# Mutating a minibinder against the sensory transduction protein regX3

The target is the sensory transduction protein regX3, from Bacillota.

Target sequence: MKELLSRVNALIRRAYGQTEDKQLSFGGIVINTATRTVTRNGEKVMLAQREFDLLVYLCRNRNTAIPKEKLLSEVWGAFSEVEPSTLTVHIRWLREKLEDDPASPKYIKTVWRLGYMLEVDE

Starting minibinder: SKYYELLRYLYDNYGDSPKFKKFLKKLAEFDDQIYADRGGYDSEERSEAFRALIAEAAKELLQ

This is the structural model for those sequences.
């Protein structure tokens, strides 16, 4: 019975999520939000939980500069006690894993005195 | 690169250290000044600066 209820809850969550894009992509990077998997040019990329959540948030707000405080609150939670510099480290880890050259990022851009943006040509 | 592995190691093992937190604030300021799309810095300059900052943090934390 508990497994059946768990399956019912999963189906409700899946039906409720049908109005949102379950697959996101940019360049050669494909993100499956249902399975929480990322591939880069067809190769699986392992992301930690907060790296994945940060990437998804940036991608859903692509081409929009997001303030650091908003990224912290949306990804780590509005009342979390996480150090603000945690964001910077996660951005650097995302660049290391996803950019051809993390020192010259093509997608995950720093926006001066504001925060970060996933920048893609559309 | 070995510097990103070192950053991960320092974060995992010294994340609560006041010295590491000060280093991360310096890294965040540096990222804003150097990695922002304002021109004037190329990939090698950014890479050298990153390596220098990580090496400094490691020197202070692992000694």
């Amino acid at each position: 019975m508990k497994e059946l209820l768990s399956r019912v809850n999963a189906l409700i969550r899946r039906a409720y999520g049908q109005t949102e894009d379950k697959q996101l992509s940019f360049g050669g990077i494909v993100i499956n939000t249902a399975t929480r998997t990322v591939t880069r040019n067809g190769e699986k990329v392992m992301l930690a939980q907060r790296e994945f959540d940060l990437l998804v948030y940036l991608c859903r707000n692509r081409n929009t500069a997001i303030p650091k405080e908003k990224l912290l609150s949306e990804v780590w939670g509005a009342f979390s006690e996480v150090e603000p510099s945690t964001l910077t480290v996660h951005i650097r880890w995302l660049r290391e894993k996803l950019e051809d050259d993390p020192a010259s990022p093509k997608y995950i851009k720093t926006v001066w005195r504001l925060g970060y943006m996933l920048e893609v040509d559309e | 690169s070995k510097y990103y592995e070192l950053l991960r190691y320092l974060y995992d093992n010294y994340g609560d250290s006041p010295k590491f937190k000060k280093f991360l604030k310096k890294l965040a300021e540096f990222d804003d000044q150097i990695y922002a799309d304002r021109g004037g810095y190329d990939s090698e300059e950014r890479s050298e600066a990153f390596r220098a900052l990580i090496a400094e943090a490691a020197k202070e934390l692992l000694q």

Every structure and change in binding described here is computed rather than measured.

1. S1N replaces the binder's first residue, a loop serine that only grazes target E96. Relative to the starting design, our baseline, the mutant is predicted to bind far worse. It cannot be placed reliably on the target, and the serine's marginal contact does not explain so large a loss.

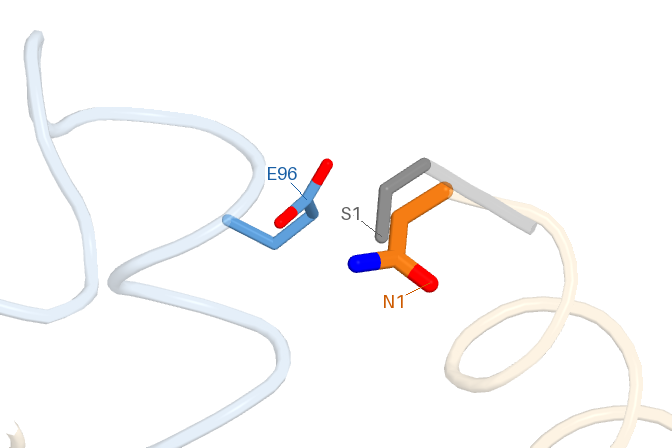
S1N near target E96, with the old side chain in gray, the new one in orange and target residues in blue. Only one of the repeated predictions is pictured each time, with dashes for its possible hydrogen bonds; the description keeps to bonds found in a majority of the models.

2. R46V replaces an arginine in binder helix 3 that lies against target A103 and hydrogen bonds to its backbone. In comparison to the baseline, the mutant shows a large loss of predicted affinity. Its pose is uncertain, but a valine side chain cannot donate that hydrogen bond, which may account for the loss.

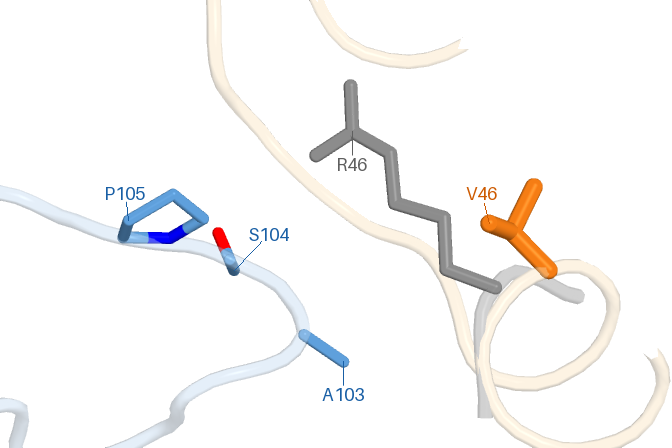
R46V laid onto the baseline pose, beside target A103, S104 and P105.

3. Y4Q/D31Y alters binder helices 1 and 2. Y4 touches target R92, E96 and P102. D31 forms salt bridges with target R92 and R95, hydrogen bonds to T110 and Y116, and rests against T88 and Y116. The pair is worth a look because it severely impairs modelled binding. No dependable pose emerges. Removing a carboxylate from so many polar partners is a plausible cause, although neither mutation is isolated.

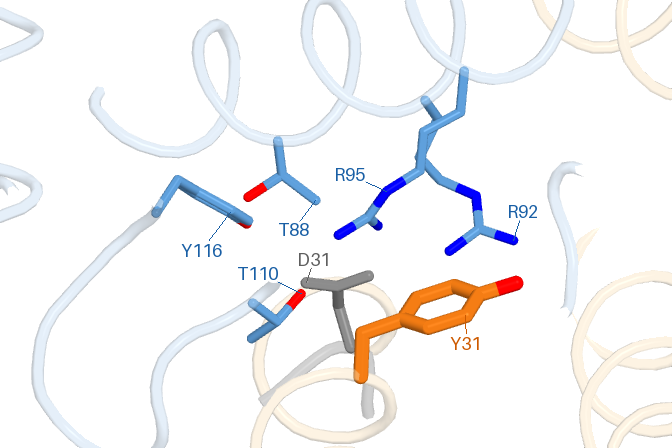
D31Y laid onto the baseline pose, among target T88, R92, R95, T110 and Y116.

4. A36E changes an alanine in binder helix 2 that sits against target T110 and W112. Relative to the baseline, it is expected to bind far worse. The model settles on no clear arrangement, perhaps because this spot has little room for a long, charged side chain.

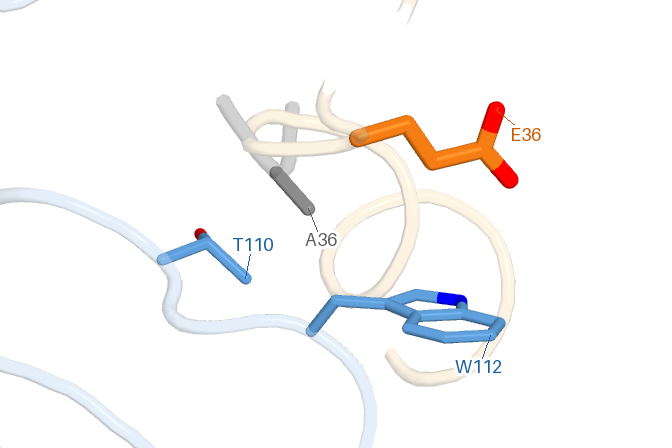
A36E overlaid on the baseline pose, beside target T110 and W112.

5. L7F/D37Q changes a leucine in binder helix 1 that contacts target V89, and a loop aspartate that brushes target K109 and T110. Compared with the baseline, the mutant shows a steep drop in computed affinity. Its placement is unresolved. The larger ring might crowd V89, but the lost charge could also matter.

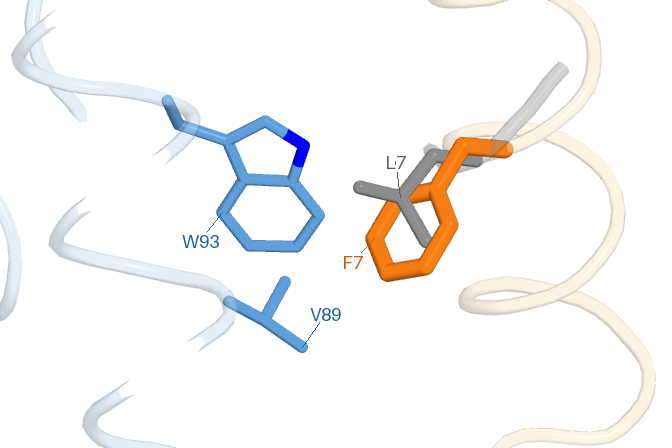
L7F overlaid on the baseline pose, near target V89 and W93.

6. Y4T/R38Y replaces the binder tyrosine lying against target R92, E96 and P102, along with a loop arginine resting on target W112. The combination deserves attention because it greatly weakens predicted binding. Without a trustworthy pose, and with both residues changed together, the cause remains open.

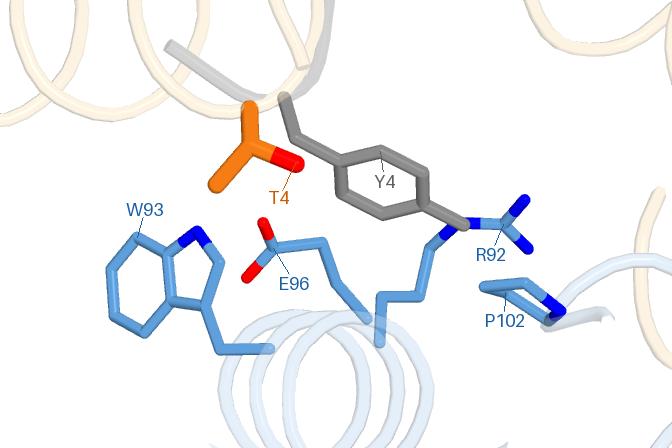
Y4T laid onto the baseline pose, near target R92, W93, E96 and P102.

7. Y11F removes the hydroxyl from a tyrosine in binder helix 1 that contacts target V89 and W93. Relative to the baseline, it is predicted to bind far worse. No reliable complex forms in the model. Since the ring remains, the hydroxyl seems to matter, though the tyrosine's contacts do not show why.

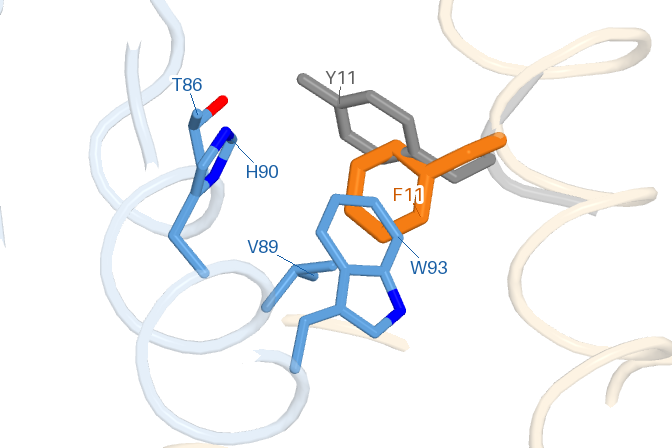
Y11F laid onto the baseline pose, with target T86, V89, H90 and W93.

8. L27A shortens a leucine in binder helix 2 that packs against target T88 and R92. In comparison to the baseline, still the starting design, the mutant shows a large loss of modelled affinity. Its binding mode is unclear. Alanine is probably too short to cover the surface that leucine buries.

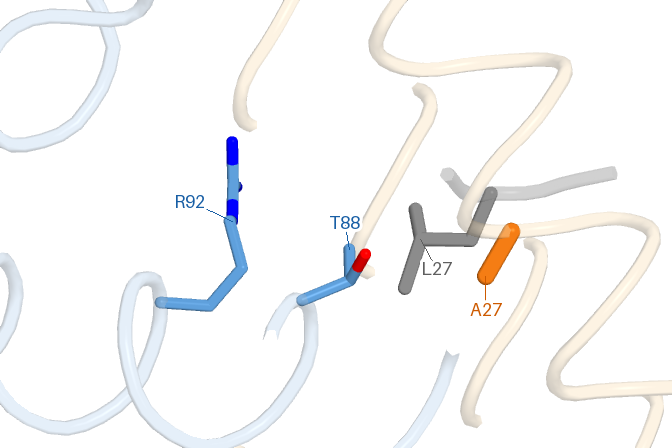
L27A beside target T88 and R92.

9. A36G removes the binder methyl group that meets target T110 and W112. This mutation is worth a look because it improves predicted binding. G36 only skims those residues, while binder Y35 gains contact with target P105 and binder L27 loses contact with target T88. Taken with A36E, this suggests a tight spot where less bulk lets the helix settle more favorably. A36G is carried forward into the baseline.

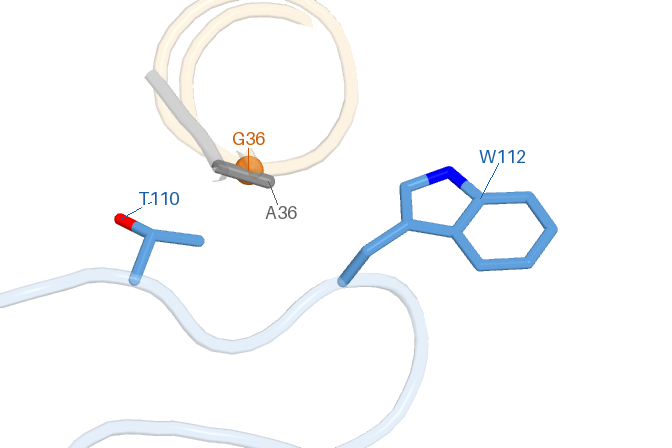
A36G beside target T110 and W112.

10. D37G/S43P replaces a binder loop aspartate with no lasting target contact, and a helix 3 serine that hydrogen bonds to target D101 and touches A103. Relative to the A36G baseline, the pair is expected to bind worse. G37 grazes target W112, and P43 lies against target A103 and S104 without the hydrogen bond. Losing that bond may be the cost, though glycine could also loosen the loop.

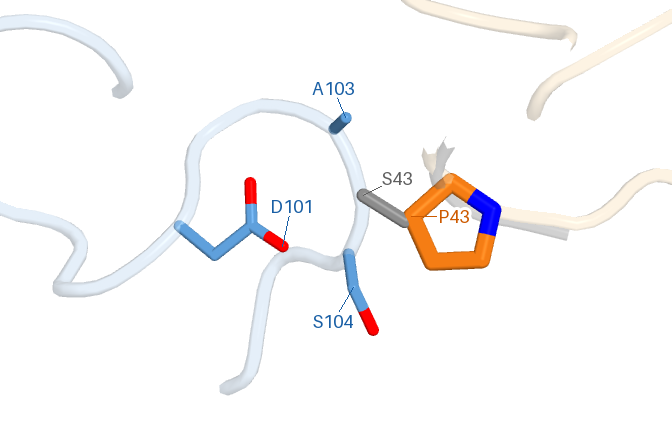
S43P near target D101, A103 and S104.

11. L27F/Y35M changes binder helix 2, where L27 touches target R92, and Y35 hydrogen bonds to R92 and packs against R92, A103 and P105. Compared with the baseline, the mutant shows a gain in predicted affinity. F27 spans target T88, V89 and R92, while M35 keeps only A103 and P105. Elsewhere, binder D31 gains packing against target Y116, and binder Y4 shifts to target W93, giving up P102 and both its packing and hydrogen bond with R92. The phenyl ring may cover the target helix better, but neither mutation can be credited alone. Both join A36G in the baseline.

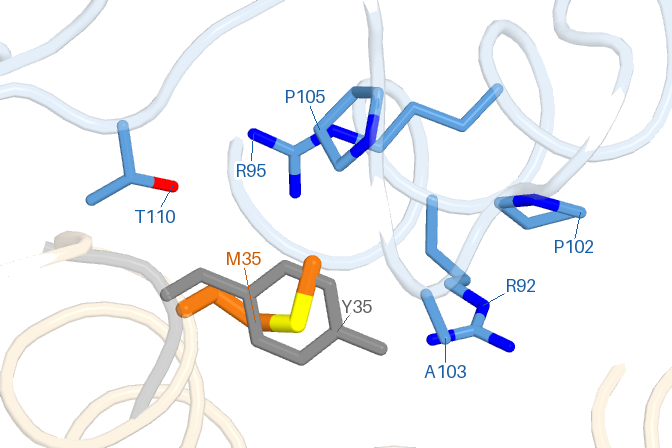
Y35M with target R92, R95, P102, A103, P105 and T110.

12. S43P/R46K alters binder helix 3, where S43 hydrogen bonds to target D101, and R46 touches target A103 and hydrogen bonds to its backbone. The pair merits a look because it impairs computed binding relative to the new baseline. P43 meets target S104 and K46 still touches A103, but both hydrogen bonds disappear. Packing and a retained positive charge apparently do not make up for them.

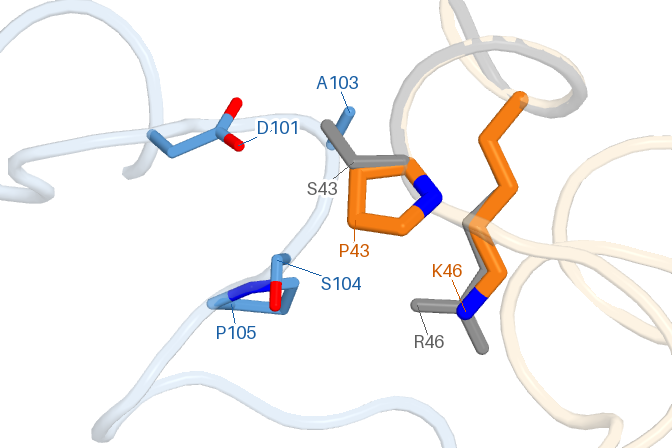
S43P/R46K beside target D101, A103, S104 and P105.

13. R46V is now made in the current baseline, where binder R46 still contacts target A103 and bonds to its backbone. Relative to that baseline, it is predicted to bind far worse. V46 keeps the packing but loses the hydrogen bond. Binder K21 gains a salt bridge to target E83, and binder D31 and S43 gain packing against target T110 and A103, respectively. These additions do not compensate, suggesting that arginine's reach to the backbone is important.

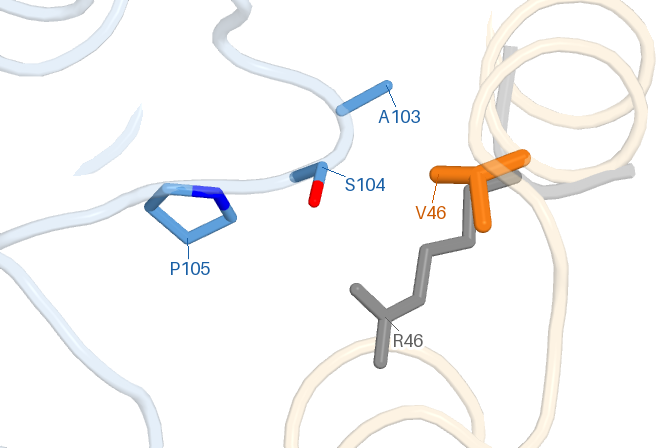
R46V beside target A103, S104 and P105.

14. R8N/F27R removes an arginine from binder helix 1 and adds one to helix 2. R8 forms a salt bridge with target E51 and lies against W93, close to the like charge of K97. F27 covers target T88, V89 and R92. In comparison to the baseline, the mutant shows a large loss of expected affinity. No convincing pose is found. Losing the salt bridge and placing a positive charge beside target R92 are both possible causes.

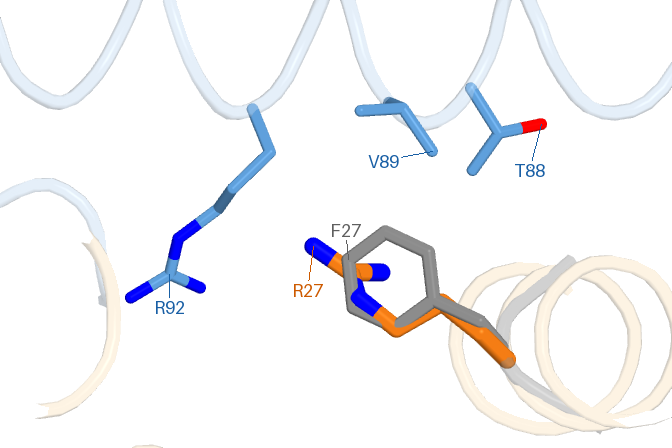
F27R overlaid on the baseline pose, with target T88, V89 and R92.

15. R38P replaces the binder loop arginine that rests on target W112. It is worth noting because it weakens predicted binding. P38 makes no persistent contact with the target. Arginine can lie favorably along a tryptophan ring, so the lost contact is a likely reason, although proline may also reshape the loop.

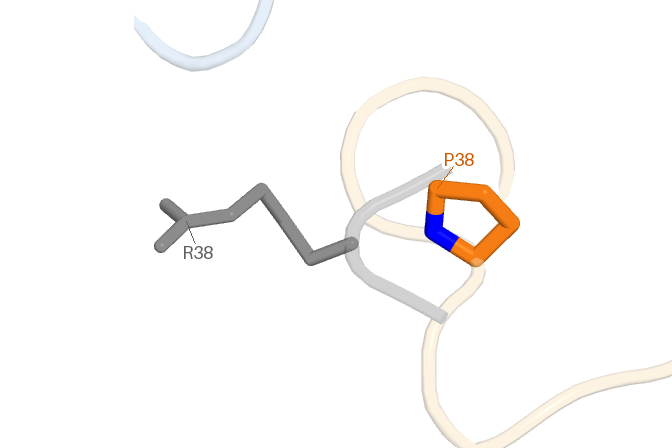
R38P, with the old binder laid onto the new pose and no target residue close enough to draw.

16. Y4A removes the ring in binder helix 1 that now touches target W93 and E96. Relative to the baseline, it is predicted to bind about the same. A4 retains contact with E96, binder L7 takes over from Y11 against target V89, and binder D31 gains packing against target T110. The ring seems dispensable here, perhaps because other contacts adjust. The baseline keeps Y4.

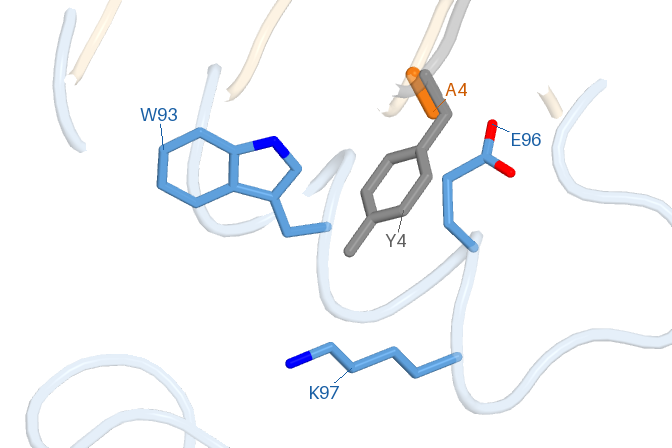
Y4A near target W93, E96 and K97.

The best design overall carries L27F/Y35M/A36G. It is predicted to bind far better than the starting design, and its interface is modelled with confidence.

Final minibinder: SKYYELLRYLYDNYGDSPKFKKFLKKFAEFDDQIMGDRGGYDSEERSEAFRALIAEAAKELLQ

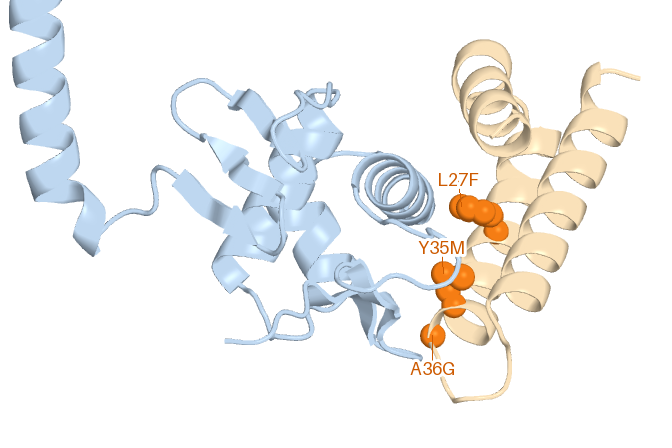
The final complex, with the target in pale blue, the binder in pale orange and the L27F/Y35M/A36G positions as orange spheres.

The predictions favor a binder whose helix 2 combines hydrophobic bulk with clearance. Position 27 suits a large nonpolar side chain over target T88, V89 and R92, and the best combination tried pairs F27 with M35, which meets target A103 and P105. Position 36, facing target T110 and W112, does best with glycine. Binder D31 supplies a carboxylate to target R95, T110 and Y116, and looks worth keeping, although it is never mutated alone.

Around this core, the predictions favor binder R46 for its hydrogen bond to the target A103 backbone, R38 against target W112, and Y11, hydroxyl included, over target V89 and W93. Binder R8 pairing with target E51 and binder S43 bonding to target D101 also appear useful, though that evidence comes only from double mutants. Binder position 4 tolerates alanine in the final design.

The predictions argue against glutamate at binder position 36, alanine at 27, phenylalanine at 11, proline at 38 and valine at 46, and less directly against arginine at 27 and proline at 43. They also disfavor asparagine at position 1, for reasons the contacts do not reveal.